Designing a minibinder against a Sellimonas PqqD family protein

This site on a PqqD family protein from Sellimonas poses a mixed chemical problem: greasy side chains, charged groups and the exposed backbone of a strand lie close together, and each pairs with a different kind of partner. All structures and outcomes here are computed predictions, untested by experiment.

Target sequence: MKIRENLMLCRLGEEFVIVFADKKGDSPRDPIVLNQMESVFWKMFRKGMTPDAIRRQIQEEYDVEPDVLEADWEEFLEKLRANKMLDEIDS

Starting binder, 89 residues: SKEEEYQREILKEVLYNFVRGIIEALREIEKLLKSKAEEEESDEKAERLIRKAQKSIPFVIRIINKLVEAIETGDVELDPKLPSPEEVQ

The two are predicted to dock like this:
């Protein structure tokens, strides 16, 4: 499971927006906004880190409660999945 | 530089797509209003489409304004660096 290759993260001031990098003329979509923690999830996941590795690194580098981090991670994945932004190679 | 030109072209496409999305939503509202005036459409369907547009259009306009402001001030970055722990808090 990985983020689709045609997607790119764009920072606009203090907000982050997912944009499409290709020119295929996809249908217009409502923009998907990520908060600061979600941008961290995106960057680490994009680099190929596993969910467990991401959570461990975030707990070490950011002051986040483990149960909050787990809930936020699952919500992040569901946001991407609901917007068809994940390549589901292996289930 | 080439990277700045590439970034500007991607941002223009993003802006164009957001504007196009608003135009399409407004066209759907226009068609709905014509259908209601001719009594071809149920009140329930019209209410659902209006509620959807009321939520979506202001949100997209906000993002367009942020994109324009970010481009004008240079406070925009494609593939940004990780935020610091303080920024996440």
């Amino acid at each position: 499971m990985k983020i689709r290759e045609n997607l790119m993260l764009c920072r606009l001031g203090e907000e982050f927006v997912i944009v499409f990098a290709d020119k295929k003329g996809d249908s217009p979509r409502d923009p998907i906004v990520l908060n600061q923690m979600e941008s961290v999830f995106w960057k680490m996941f994009r680099k190929g880190m596993t969910p467990d590795a991401i959570r461990r690194q975030i707990q070490e580098e950011y002051d986040v409660e483990p149960d909050v981090l787990e809930a936020d991670w699952e919500e992040f994945l569901e946001k991407l999945r609901a917007n068809k932004m994940l390549d589901e190679i292996d289930s | 530089s080439k990277e700045e030109e590439y970034q500007r072209e991607i941002l223009k496409e993003v802006l164009y797509n957001f504007v196009r999305g608003i135009i399409e939503a407004l066209r759907e509202i226009e068609k709905l209003l014509k259908s209601k005036a001719e009594e071809e459409e149920s009140d329930e369907k019209a209410e659902r489409l209006i509620r959807k547009a009321q939520k979506s259009i202001p949100f997209v306009i906000r993002i367009i304004n942020k994109l324009v402001e970010a481009i004008e001030t240079g406070d925009v970055e494609l593939d940004p660096k990780l935020p610091s722990p303080e920024e996440v808090q």

Every mutation is in the binder, and each mutant is made from, and compared with, the best design so far.

1. What does Pro85 to Phe do in the third helix? The mutant ranks worse. Proline rests against the target's Tyr62, whereas with phenylalanine the binder cannot be placed reliably. The larger ring may fit poorly there.

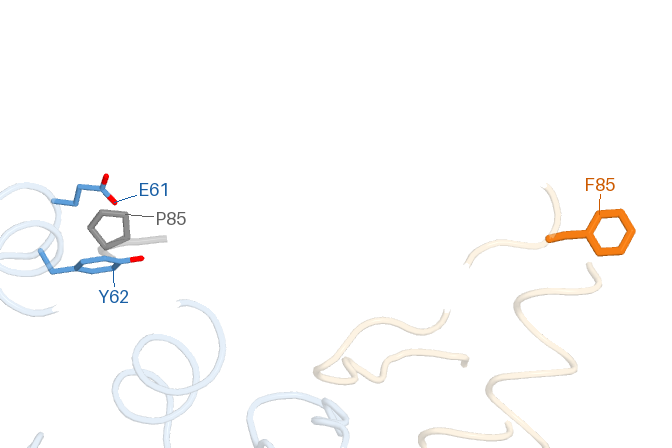
Pro85 to Phe, overlaid on the earlier pose, with the old side chain gray, the new one orange and target residues Glu61 and Tyr62 blue. Each close-up shows one of several predicted models, with close polar atoms joined by dashes; the description keeps to bonds found in a majority of the models.

2. How does Gly21 to Arg fare in the first helix? The modelled interaction gets stronger, and the mutation is kept. Glycine has no stable contact, while arginine lies along the target's Pro28, Arg29 and Asp30 and forms a salt bridge with the aspartate. Its reach and positive charge probably suit this loop.

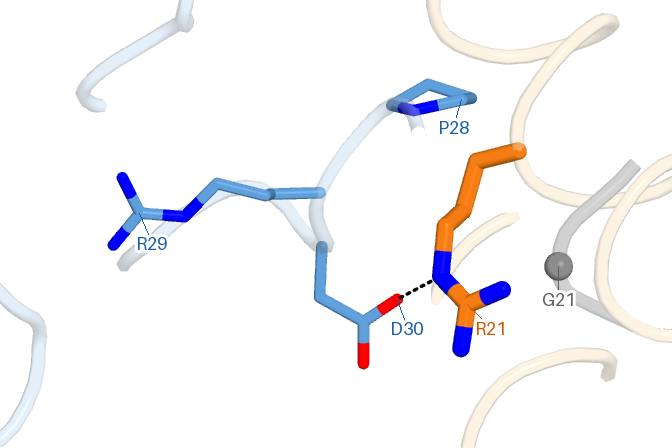
Gly21 to Arg, with target Pro28, Arg29 and Asp30.

3. What follows from Ile63 to Phe in the second helix? It ranks worse. Isoleucine sits against the target's Pro31, and the mutant has no dependable pose, perhaps because an aromatic ring needs more room.

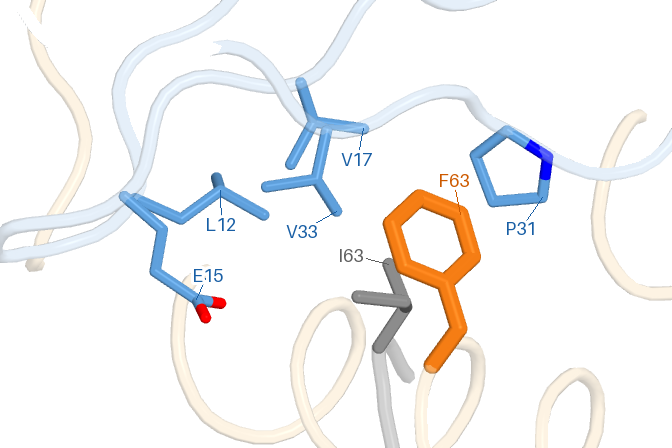
Ile63 to Phe, overlaid near target Val17, Pro31 and Val33.

4. What about Pro85 to Val? The modelled interaction gets much weaker, and a pose with proline against the target's Tyr62 gives way to an uncertain one. Since both small and large hydrophobic replacements lose ground, proline's backbone constraint may matter more than its size.

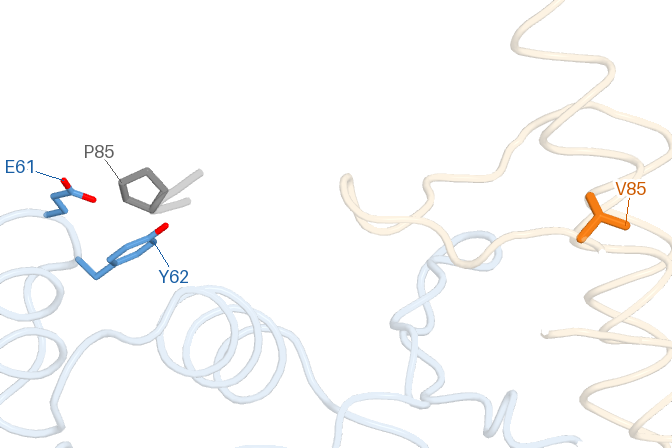
Pro85 to Val, overlaid near target Glu61 and Tyr62.

5. How does the first helix take Arg20 to Pro? The design ranks far worse. Arginine hydrogen-bonds to the backbone of target Asp26 and leans on target Pro28. Proline cannot donate that bond and tends to break helices, either of which could explain the mutant's uncertain placement.

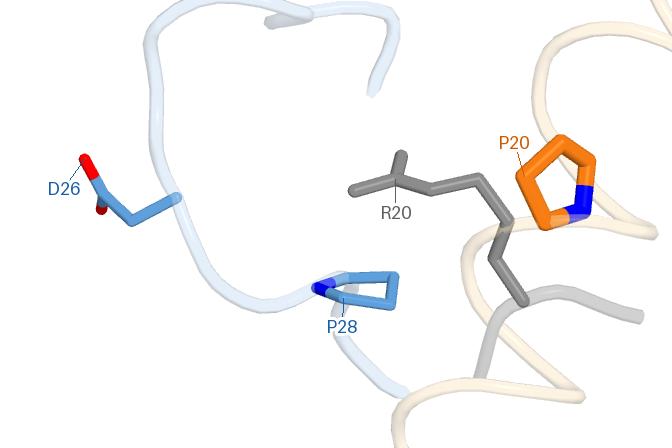
Arg20 to Pro, overlaid near target Asp26 and Pro28.

6. Does Leu67 to Ile matter in the second helix? Yes, the modelled interaction weakens. Leucine meets the target's Leu12, but its isomer yields no reliable pose. Both are greasy, so shape is the likely difference.

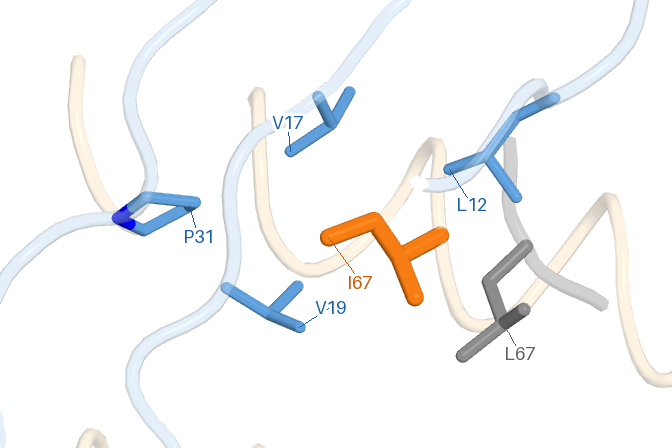
Leu67 to Ile, overlaid near target Leu12, Val17, Val19 and Pro31.

7. And Leu67 to Glu? This mutant ranks far worse, and its placement is doubtful. A charge beside the target's Leu12 would be costly to bury, which may be why glutamate fares even more poorly than isoleucine.

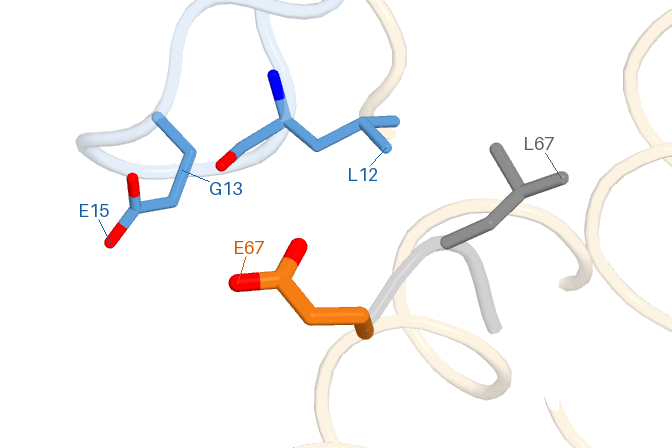
Leu67 to Glu, with target Leu12, Gly13 and Glu15.

8. What happens with Asp79 to Phe in the binder's strand? The ranking is about the same, and aspartate stays. The backbone hydrogen bond with target Leu9 survives, while a salt bridge to target Lys43 is exchanged for packing against both residues. The trade appears roughly even.

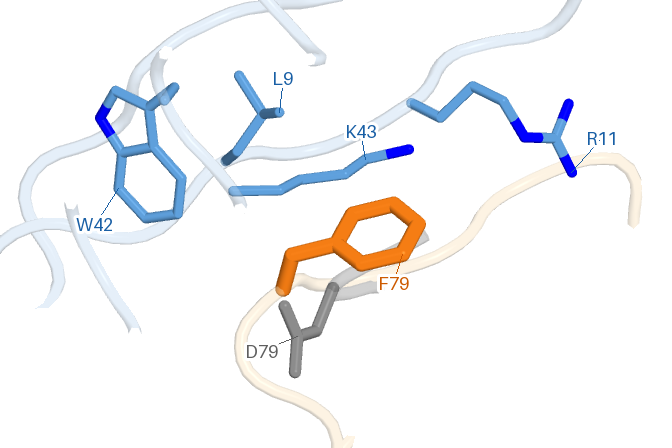
Asp79 to Phe, with target Leu9, Arg11, Trp42 and Lys43.

9. Where does Ala70 to Gln, in the second helix, leave the design? It ranks far worse. Alanine's methyl group nestles against the target's Leu12, and glutamine leaves the pose unresolved. A longer, polar side chain probably suits neither the space nor its greasy neighbour.

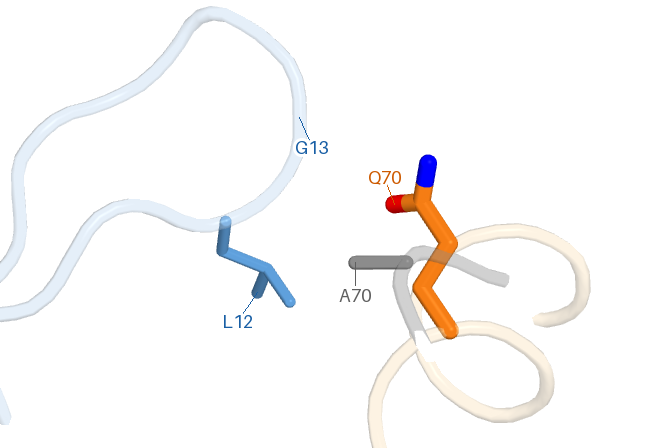
Ala70 to Gln, with target Leu12 and Gly13.

10. What is the effect of Glu77 to Gln in the strand? The modelled interaction becomes much weaker. Glutamate holds the target's Arg11 through backbone hydrogen bonding, packing and a salt bridge. Glutamine has nearly the same shape yet gives no trustworthy pose, suggesting that the charge matters.

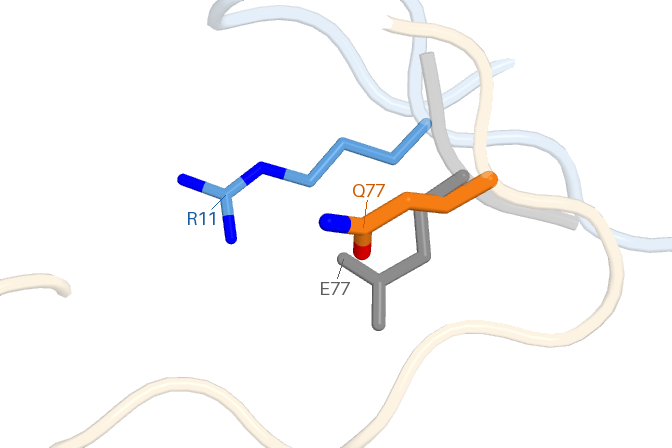
Glu77 to Gln, with target Arg11.

11. How do Asn17 to Met and Pro83 to Ser, in the first and third helices, fare together? The pair ranks far worse. Asn17 only grazes the target's Phe20, Ala21 and Pro28, while Pro83 touches target Val40 and hydrogen-bonds through its backbone to target Tyr62. The mutant's pose is uncertain, and neither mutation can be singled out.

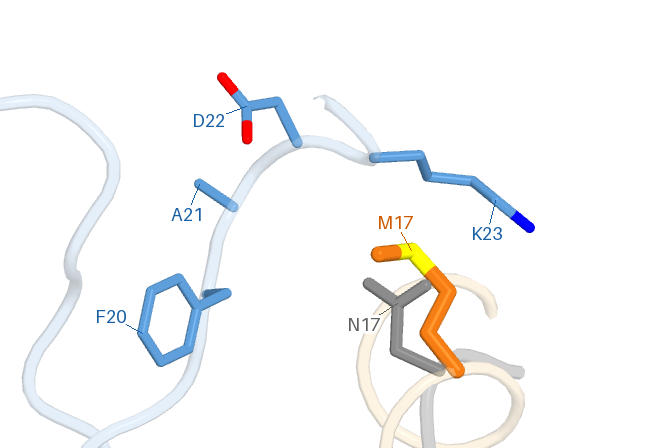
Asn17 to Met, with target Phe20, Ala21, Asp22 and Lys23.

12. Does Glu87 to Gln in the third helix make a difference? The ranking hardly moves, and the mutation is not kept. Glutamate merely brushes the target's Gln36, and glutamine has no lasting partner. The salt bridge from Asp79 to target Lys43 also disappears, again suggesting that it is dispensable.

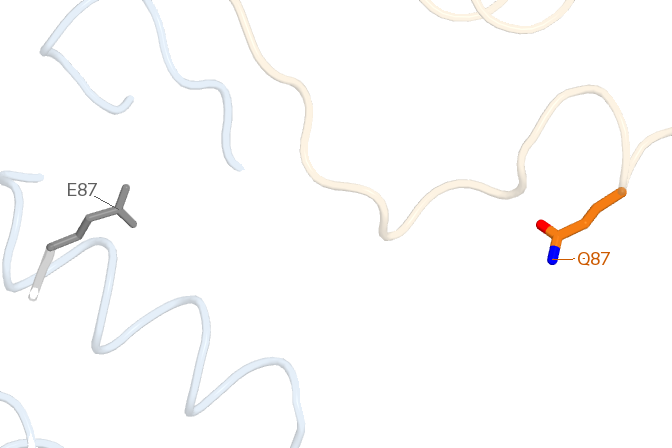
Glu87 to Gln, overlaid, with no target residue close enough to draw.

13. What about the neighbouring Val88 to Leu? It ranks better and is carried forward. Leucine keeps valine's contacts with the target's Met37 and Tyr62 and also reaches target Gln36, as the binder's Pro83 now does. The longer hydrophobic side chain may cover this patch more fully.

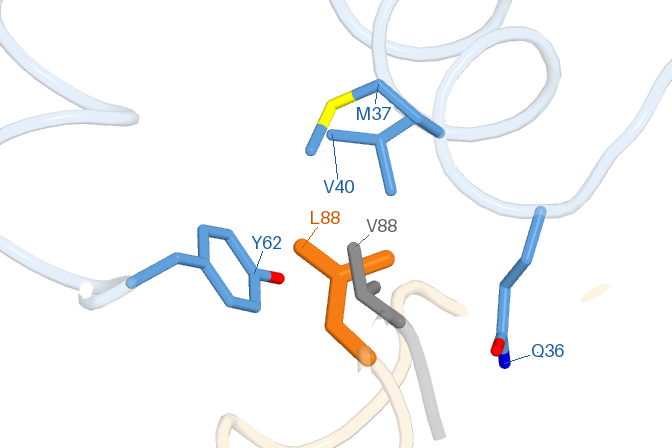
Val88 to Leu, with target Gln36, Met37, Val40 and Tyr62.

14. What comes of Pro80 to Gly, in the loop after the strand, with Pro83 to Glu? The modelled interaction gets much weaker. Pro80 lies against the target's Leu9, Arg11 and Phe16, and Pro83 against its Gln36 and Val40; their backbones hydrogen-bond to target Lys43 and Tyr62, respectively. No clear pose remains. Added flexibility is a plausible cause, though the mutations' effects cannot be separated.

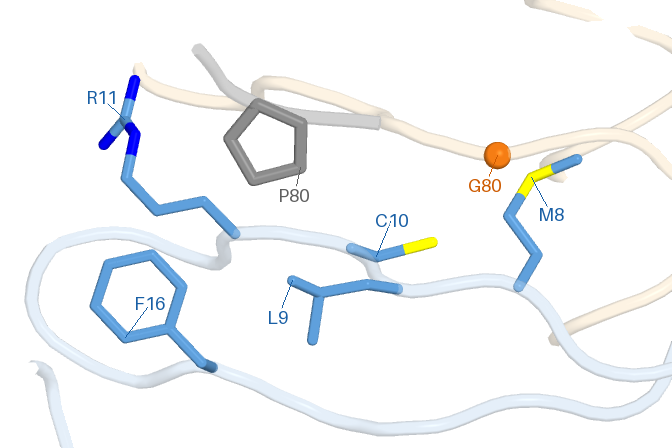
Pro80 to Gly, overlaid near target Leu9, Arg11 and Phe16.

15. And Ser56 to Asn, in the second helix, with Pro83 to Val? This mutant ranks far worse and cannot be placed with confidence. It replaces both a hydrogen-bond partner of target Asp30 and the proline beside target Val40. Every mutant lacking Pro83 does badly, but each carries another mutation, so that proline's importance is only suggested.

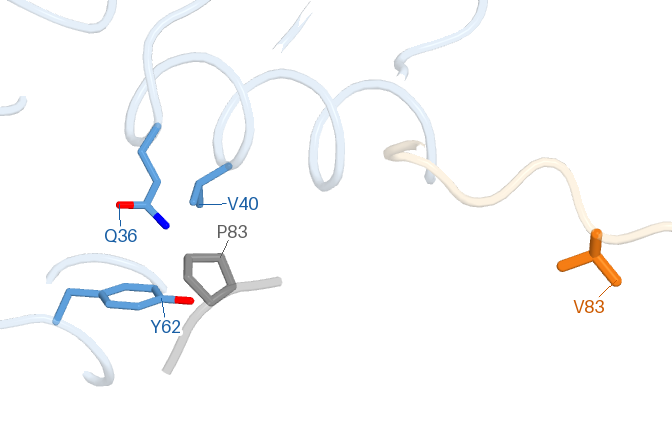
Pro83 to Val, overlaid near target Gln36, Val40 and Tyr62.

16. How does Ser84 to Phe do in the third helix? The modelled interaction gets weaker. Serine skims the target's Tyr62, and phenylalanine finds no consistent partner. Elsewhere, Lys66 gains a salt bridge with target Glu15, while Phe18 leaves target Val19 and Arg20 loses its bond to target Asp26. Such mixed shifts offer no clear explanation.

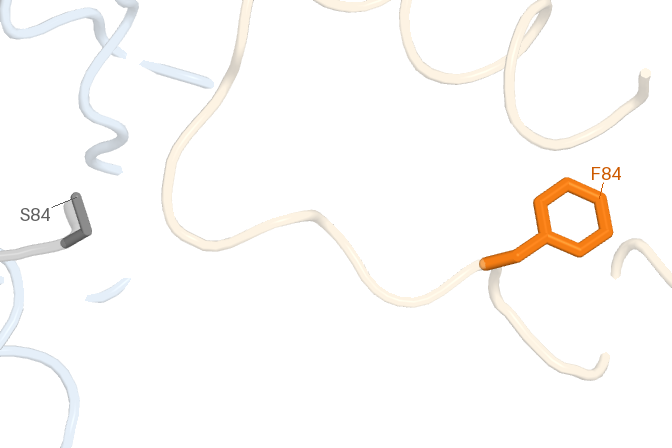
Ser84 to Phe, overlaid, with no target residue within drawing range.

17. What does Leu33 to Lys do in the first helix? The mutant ranks better and becomes the best design so far. Neither side chain holds a contact with the target. Ile63 gains contact with target Val17 and Phe59 loses contact with target Asp30, but these changes do not readily explain the result.

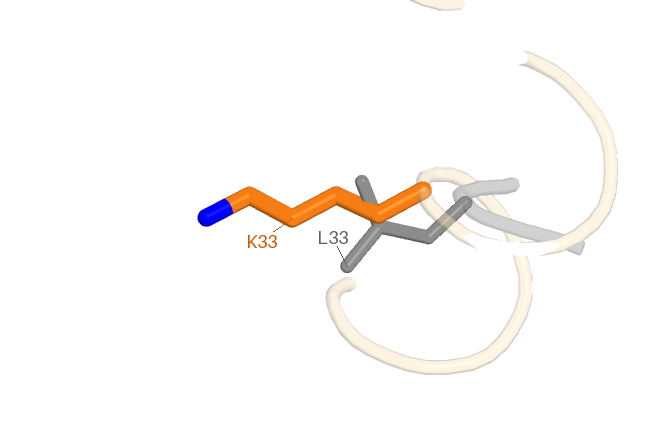
Leu33 to Lys, with no target residue near enough to show.

18. What happens when Ser84 to Phe comes with Glu87 to Ala? The modelled interaction strengthens, and both are kept. Where serine has no stable contact, phenylalanine now settles against the target's Met8 and Ala21, a plausible hydrophobic match. Position 87 has no regular partner before or after. Since Phe84 alone ranks worse in mutant 16, any benefit from it may depend on Ala87, Lys33 or both.

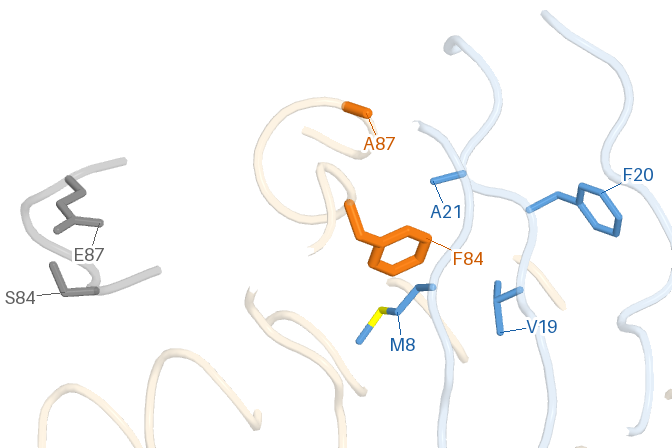
Ser84 to Phe and Glu87 to Ala, overlaid, with target Met8, Val19, Phe20 and Ala21.

19. How does the second helix take Val60 to Asn? The design ranks far worse. Valine lightly touches the target's Asp30 and Pro31, while asparagine makes no persistent contact. Phe18 also leaves target Val19, Arg20 loses its bond to target Asp26, and Arg21 loses its salt bridge with target Asp30. Valine may help hold the helices in position.

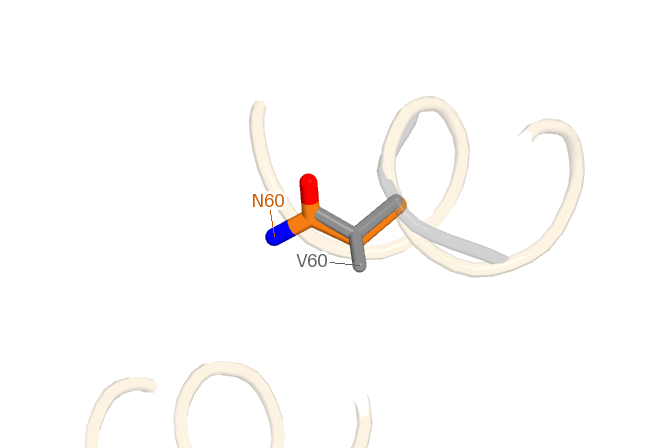
Val60 to Asn, overlaid, with no target residue close enough to draw.

The best design overall is mutant 18, which ranks far better than the start and has a confidently predicted interface. It carries Gly21 to Arg, Leu33 to Lys, Ser84 to Phe, Glu87 to Ala and Val88 to Leu.

Final sequence: SKEEEYQREILKEVLYNFVRRIIEALREIEKLKKSKAEEEESDEKAERLIRKAQKSIPFVIRIINKLVEAIETGDVELDPKLPFPEALQ

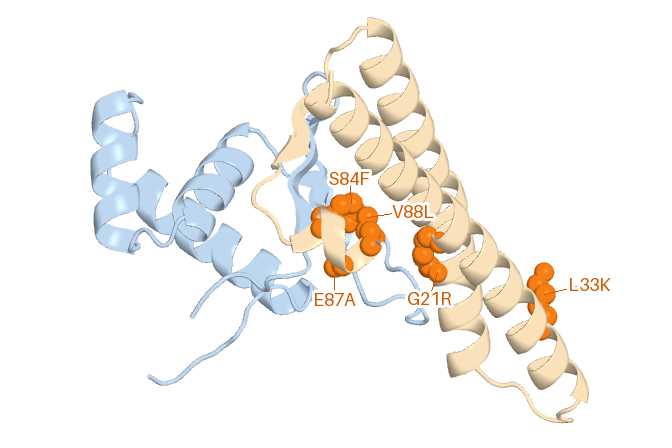
The final complex, with the target pale blue, the binder pale orange and side chains that differ from the start as orange spheres.

What does this target want from a binder? The predictions favor a segment, here Asp75 to Asp79, whose backbone pairs with the target's Leu9, Arg11 and Gly13, with a negative charge at binder position 77 facing that arginine. Position 79 accepts aspartate or phenylalanine. Against target Leu12 they favor leucine at 67 and a small alanine at 70, and near target Pro31, isoleucine at 63 supported by valine at 60. Arginines at 20 and 21 suit the target's loop from Asp26 to Asp30.

Preferences in the binder's tail are less certain. The predictions favor keeping its prolines, most clearly Pro85, along with Leu88 and the pair Phe84 and Ala87, yet of these only Phe84 makes steady target contact in the final model. They disfavor polar or charged replacements at 60, 67 and 70, an aromatic ring at 63, proline at 20 and loss of the charge at 77.